Interviewer: The target is a barstar (barnase inhibitor) domain-containing protein from Pseudomonadota: MMIVLDGLTISSEQEFHEKIAIAFSVTDFYGNNLNALWDLLSAGVERPIDLIWKDSESSQKDMGDSFSKIIKIFERTKQQDVSLGLEEKFNYYLE

The starting minibinder is: DNLLNRLTDKEKRRIFKLVVKGAKVVVRELAEEYGIYPEDFDDLGDFVELVFEGLLEHEEYFSEIYSELSELGFNYEEAREIILYGIAVRYPN

Backbone model:
Amino acid sequence: MMIVLDGLTISSEQEFHEKIAIAFSVTDFYGNNLNALWDLLSAGVERPIDLIWKDSESSQKDMGDSFSKIIKIFERTKQQDVSLGLEEKFNYYLE
Amino acid sequence: DNLLNRLTDKEKRRIFKLVVKGAKVVVRELAEEYGIYPEDFDDLGDFVELVFEGLLEHEEYFSEIYSELSELGFNYEEAREIILYGIAVRYPN
């Protein structure tokens, strides 16, 4: 599954969560917060996942600490899959 | 360690989901009822062992995990190692 985020349209944590809920088709129950993101990515969605955040520097500038916290969750999810030795994994790319 | 190599990706993901489900209950209980947090431990392995002991006291969660591992051919000692590793993966340093 390939997920493409357009960083030019994501300037707040709220906008990020809205895009995530749509991308994974979970708008009915997604909690729109960092704990919900962690639960979703770590155990709630199937593998493989390639998440591409285009123009991520724009989002980083606008979102500040929220961006850093989200990237920490992406990195934890990636490392979890590596630690489990999965052949199909969650990966993310900042472009 | 090498015990995970006996599992397919689907089996690993299923076991890990069950371990996390039970571990979250125990970790919440440790925090809310006992004031115990991962930060309280010099060796995080001690926290992981405490969470495992909590799982044993939550028979519904533990039996679900162990039943799956037993059906996959793991004995108790092997299942214990897999569960401890799953907890450590979820609650890293």

All structures and binding effects here are computed predictions, not laboratory measurements.

The first variant makes two swaps in the binder's helix 2, R13→F and F16→Y. R13 hydrogen-bonds to the target's backbone at S42 and V45 and lies against its R47 and L86, while F16 rests on its Q80 and L84. True or false: these swaps change binding very little.

Designer: False; predicted binding improves, and this becomes the parent, the design that later swaps build on. F13 lies against target A43, E46 and R47, and Y16 keeps the old contacts while adding a hydrogen bond to Q80. That bond may help, as may removing a positive charge beside R47, but the effects aren't separated here.

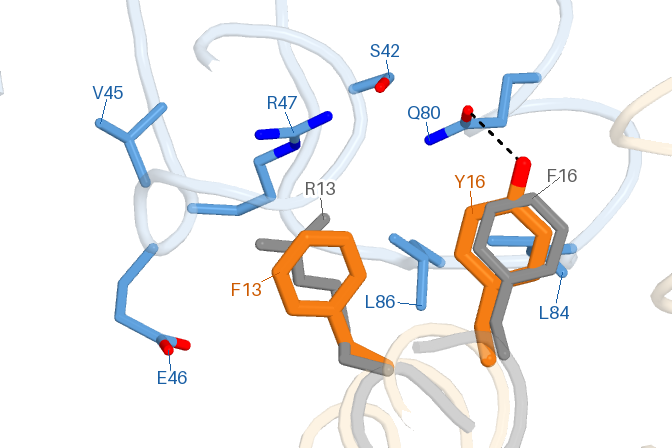
R13→F and F16→Y, with old side chains gray, new ones orange, and target residues including R47, Q80 and L84 blue. These views use one predicted model apiece and draw its polar contacts as dashes; the text follows the consensus of the predictions, so the two can differ.

Interviewer: Binder S63 in helix 4 and G86 in helix 5 have no lasting target contact. Tell me whether S63→N with G86→L affects binding.

Designer: It doesn't appear to in the prediction, so the parent stays. N63 remains off the interface and L86 only grazes target L84, probably burying too little surface to matter.

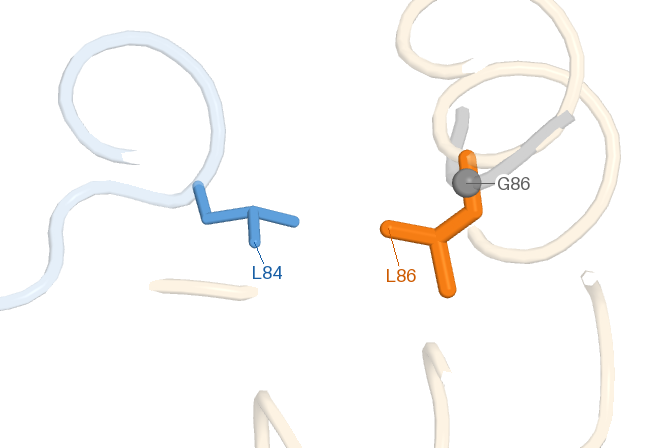
G86→L beside target L84.

Interviewer: Binder Y16 hydrogen-bonds to target Q80 and leans on L84. Does Y16→R hurt binding?

Designer: Yes, predicted binding suffers badly, and Y16 stays. No reliable bound arrangement emerges, so there are no new contacts to read. A flexible, charged chain presumably substitutes poorly for a ring against leucine.

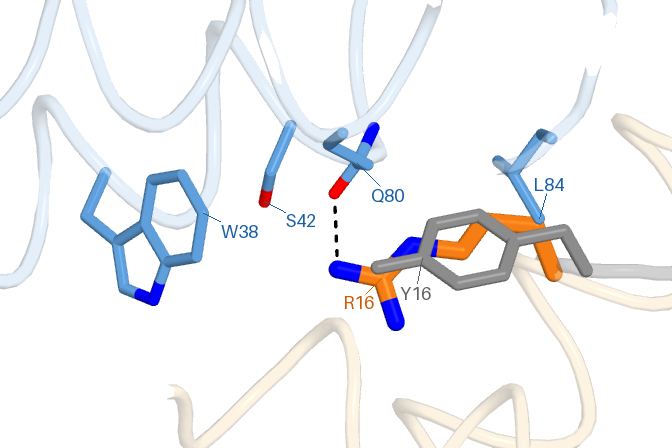
Y16→R with target W38, S42, Q80 and L84.

Interviewer: Binder D9, in helix 2, touches target L86 and E87 and hydrogen-bonds to the backbone of E87 and E88. Characterise the outcome of D9→S.

Designer: Improved predicted binding, making this the new parent. S9 still touches E87 and bonds to its backbone, and binder F13 now reaches target L86. Serine likely suits this spot because it can hydrogen-bond without bringing negative charge to an acidic loop.

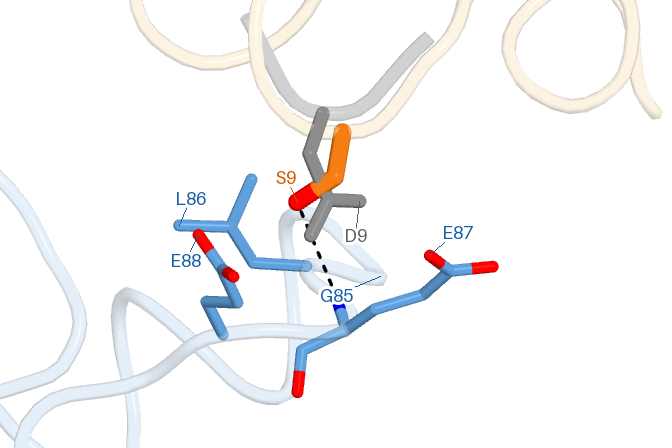
D9→S beside target L86, E87 and E88.

Interviewer: Next come K10→R, Y16→L and V89→L. In helix 2, K10 brushes target E88 and Y16 engages Q80 and L84; in helix 5, V89 sits against target Q80, S83 and L84. True or false: binding changes very little.

Designer: False; predicted binding deteriorates sharply, and the parent stands. The complex can't be placed with confidence. Losing the tyrosine's ring and hydroxyl is a plausible cause, though the other swaps may contribute.

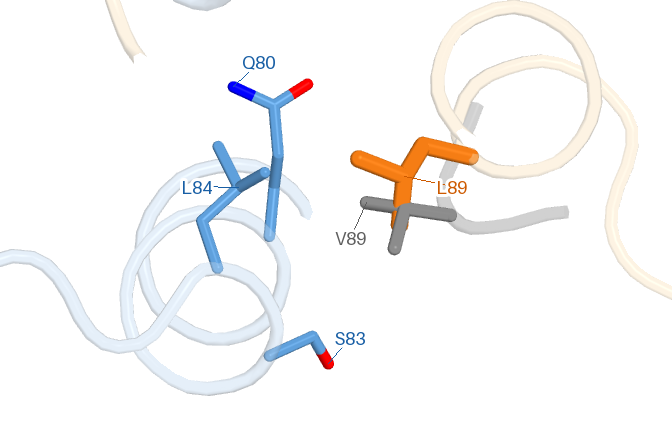
V89→L with target Q80, S83 and L84.

Interviewer: Binder S63, G86 and P92, the last also in helix 5, make no consistent target contact. Tell me whether S63→N, G86→M and P92→A together affect binding.

Designer: They seem to: modelled binding improves, and all three enter the parent. M86 settles against target L84, and binder S9 gains a hydrogen bond to the backbone of target E88. Flexible methionine may fit where leucine only grazed, while replacing glycine and proline may steady the helix. No single swap can take the credit.

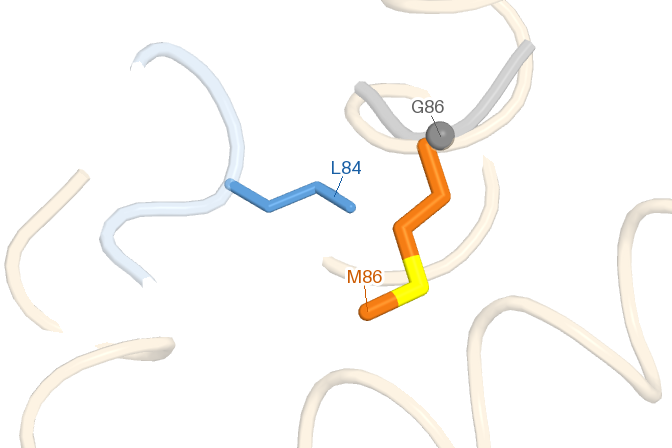
G86→M beside target L84.

Interviewer: Binder F13 now lies against target R47 and L86. Does F13→L hurt binding?

Designer: Yes, it is predicted to, so F13 stays. L13 only skims target V45, E46, R47 and L86, and target E88 loses its hydrogen bond with binder S9 and a salt bridge with binder K10. Leucine probably fills this space less well than a broad, flat ring.

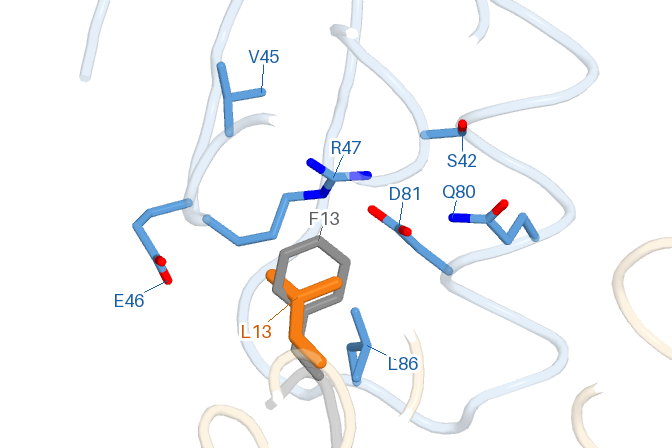
F13→L among target V45, E46, R47 and L86.

Interviewer: Binder Y16 meets target Q80 and L84, and its neighbour K17 forms a salt bridge with target E46. Characterise the outcome of Y16→R with K17→R.

Designer: Severely impaired binding in the prediction; neither is kept. R16 touches target L84, bonds to the S42 backbone and pairs with D81, but sits near the positive R47. R17 trades its salt bridge for a hydrogen bond to the backbone of target A43. Since Y16→R is also very damaging alone, the new bonds probably can't offset the lost tyrosine and the repulsion.

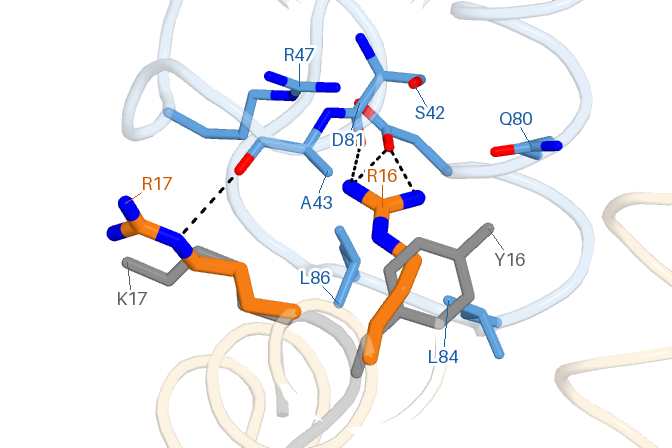
Y16→R and K17→R with target S42, A43, R47, D81 and L84.

Interviewer: F13→H puts a different ring where phenylalanine meets target R47 and L86. True or false: it changes binding very little.

Designer: False; computed binding deteriorates greatly, and the parent is retained. H13 keeps those contacts and even hydrogen-bonds to the backbone of target S42, so contacts alone don't explain the drop. Burying a more polar ring may cost more than the bond repays.

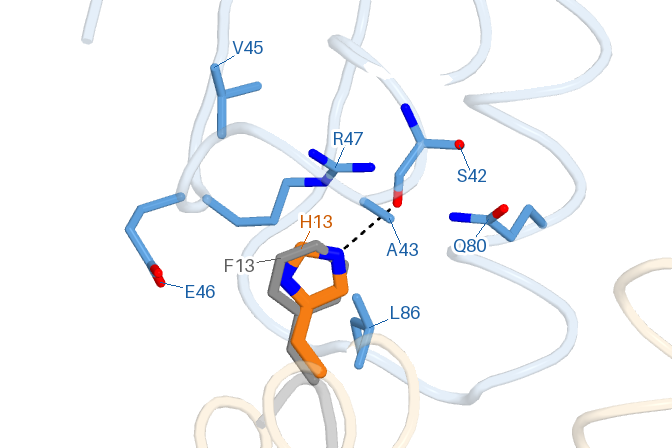
F13→H with target S42, R47 and L86.

Interviewer: Binder F13 covers target R47 and L86, while binder Y16 and V89 share target Q80 and L84. Tell me whether F13→I, Y16→R and V89→A together affect binding.

Designer: They seem to: predicted binding weakens drastically, and none carries forward. The prediction offers no trustworthy placement of the binder. Y16→R could be enough to explain that, so this says little about isoleucine or alanine.

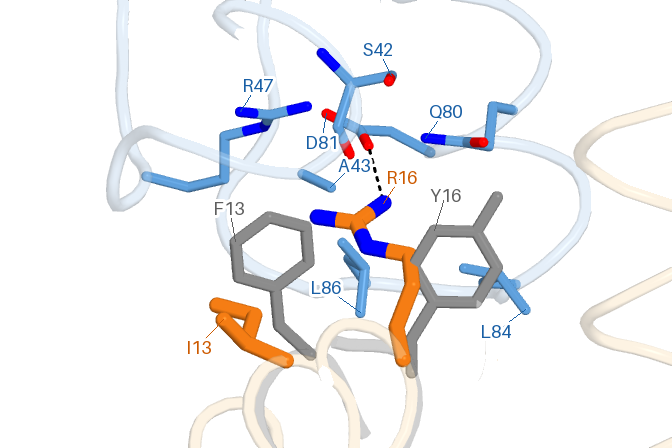
Y16→R and F13→I with target R47, Q80, L84 and L86.

Interviewer: Binder S9 bonds to the backbone of target E87 and E88, Y16 bonds to target Q80, and A88 in helix 5 has no regular partner. Does combining S9→D, Y16→F and A88→S hurt binding?

Designer: Yes, modelled binding is weaker, so the parent holds. D9 retains the backbone bonds, F16 touches target Q80 and L84 without a hydrogen bond, and S88 stays off the interface. Binder K10 also loses its salt bridge. The restored negative charge and missing tyrosine hydroxyl are both suspects.

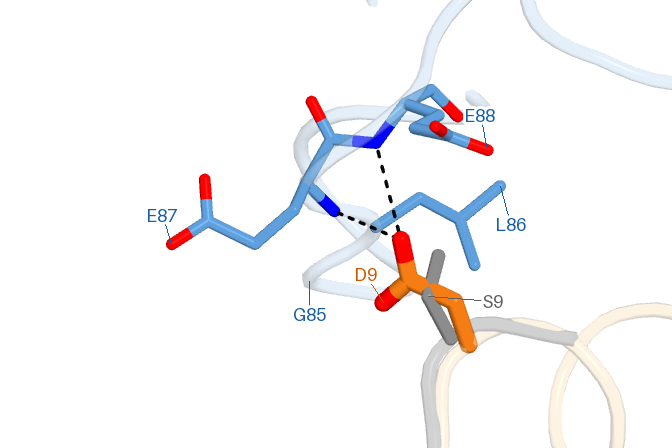
S9→D beside target L86, E87 and E88.

Interviewer: Binder T8 sits in a loop with no persistent target contact. Characterise the outcome of T8→N.

Designer: Essentially unchanged predicted binding, and the swap isn't adopted. N8 finds no partner either. Binder S9 and K10 lose their links to target E88, which suggests those links are dispensable.

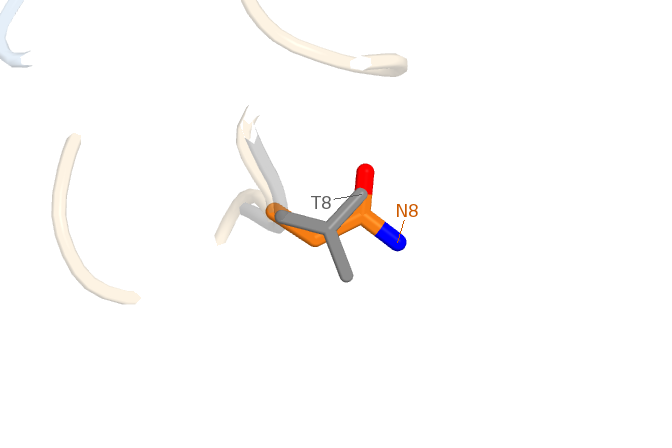
T8→N, with no target residue close enough to draw.

Interviewer: Binder K12, in helix 2, bonds to the backbone of target G85 and lies along L86; binder Y16 bonds to target Q80. True or false: K12→H with Y16→F changes binding very little.

Designer: False; predicted binding falls steeply, and both are dropped. H12 touches target L84 and L86, with its backbone bond now at L84. F16 cannot hydrogen-bond to Q80, and binder Y85 and M86 lose their packing against target S83 and L84. The pair may disturb how both helices sit.

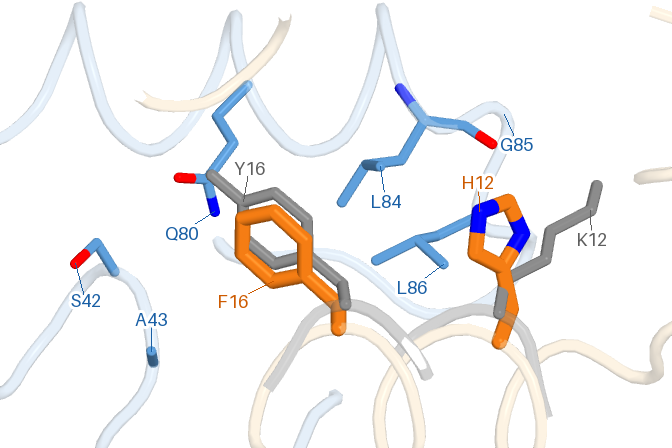
Y16→F and K12→H with target Q80, L84, G85 and L86.

Interviewer: Binder K12 contacts target G85 and L86, and binder M86 rests on target L84. Tell me whether K12→H with M86→W affects binding.

Designer: It seems to: computed binding is far weaker, so the parent remains. H12 again bonds to the L84 backbone, W86 scarcely reaches L84, and binder Y85 loosens from target S83. Both histidine-12 variants fare very poorly, hinting that lysine's reach or charge matters, but neither isolates that swap.

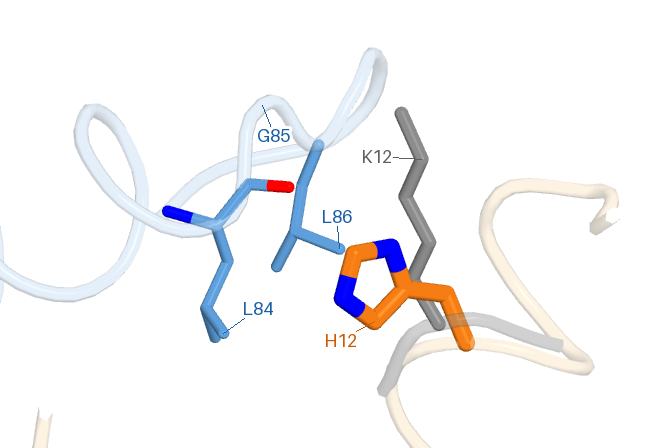
K12→H beside target L84, G85 and L86.

Interviewer: Binder S9 holds the target's backbone at E87 and E88, and Y85 does so at S83, while I15 in helix 2 lacks a stable contact. Does the combination S9→D, I15→M and Y85→F hurt binding?

Designer: Yes, it is expected to, and none is retained. D9 keeps the backbone bonds but puts its charge near both glutamates. F85 loses the hydrogen bond and only brushes S83, and M15 stays off the interface. Repulsion, the lost hydroxyl or both could be responsible.

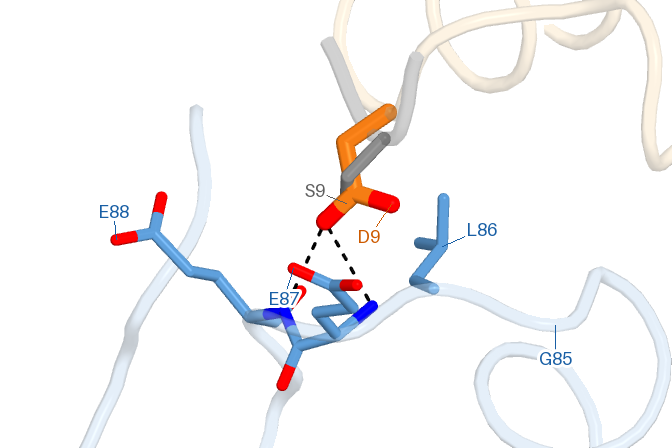
S9→D with target G85, L86, E87 and E88.

Interviewer: S9→D, F13→R and Y16→F restore starting residues where the parent meets target E87 and E88, R47 and L86, and Q80 and L84, respectively. Characterise the outcome.

Designer: Greatly impaired predicted binding, leaving the parent in place. D9 sits near the negative E88, R13 bonds to the backbone of target V45 but neighbours the positive R47, and F16 lacks the Q80 bond. This supports the idea that close contact doesn't make up for mismatched charges.

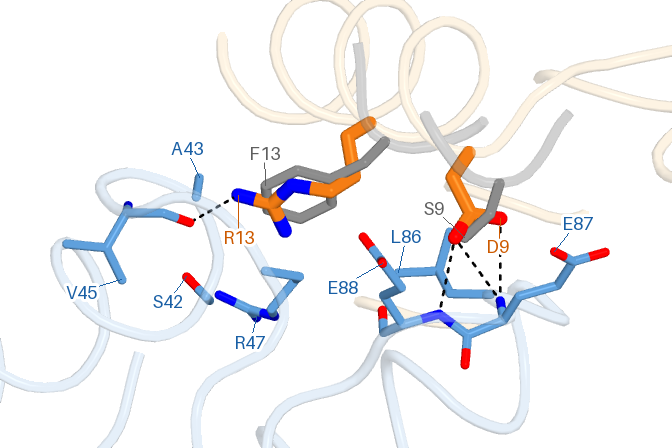
F13→R and S9→D with target V45, R47, E87 and E88.

Interviewer: Binder M86 lies against target L84. True or false: M86→Y changes binding very little.

Designer: False; modelled binding deteriorates, so methionine stays. Y86 still contacts L84. Binder K10 loses its salt bridge, but that also happens harmlessly with T8→N, so the contacts leave this unexplained. Perhaps a rigid ring adapts less well than methionine.

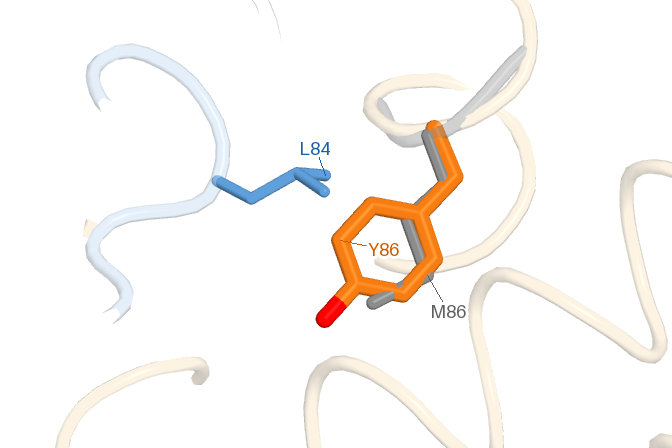
M86→Y beside target L84.

Interviewer: Which design comes out best overall?

Designer: The one carrying D9→S, R13→F, F16→Y, S63→N, G86→M and P92→A. It is predicted to bind far better than the start, with a confidently modelled interface.

Its sequence is: DNLLNRLTSKEKFRIYKLVVKGAKVVVRELAEEYGIYPEDFDDLGDFVELVFEGLLEHEEYFNEIYSELSELGFNYEEAREIILYMIAVRYAN

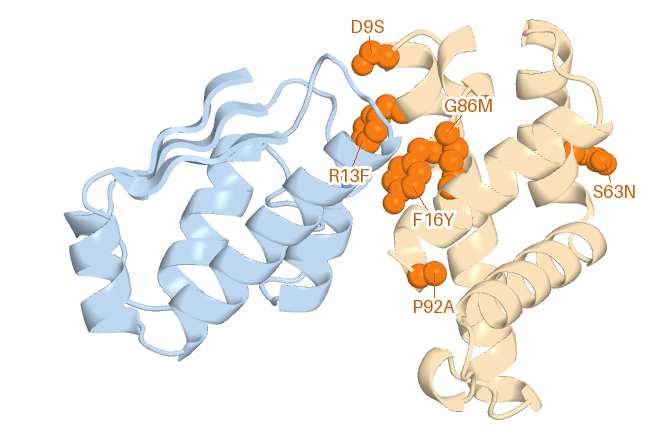
The final complex, with the target pale blue, the binder pale orange and side chains that differ from the start as orange spheres.

Interviewer: What does this target want from a binder?

Designer: The predictions favor nonpolar contact around target L84 and L86, supplied by binder helices 2 and 5 and bordered by compatible polar groups. On helix 2, that means small, neutral S9 at the acidic loop, probably a long K12 reaching target G85, a nonpolar aromatic F13 against target R47 and L86, and Y16 offering its ring to target L84 and its hydroxyl to Q80.

On helix 5, they favor flexible M86 against target L84, with Y85 bonding to the target's S83 backbone and compact V89 alongside, though the evidence for those last two comes from combined swaps. Binder K17 pairs with target E46, and binder K24 and R90 with target D39; R90 also meets target W38 and S42. None of those charges is tested alone.

The predictions argue against an acid at binder position 9, arginine, histidine or leucine at 13, bulky rings at 86, and replacing the tyrosine at 16, with the clearest evidence against arginine there.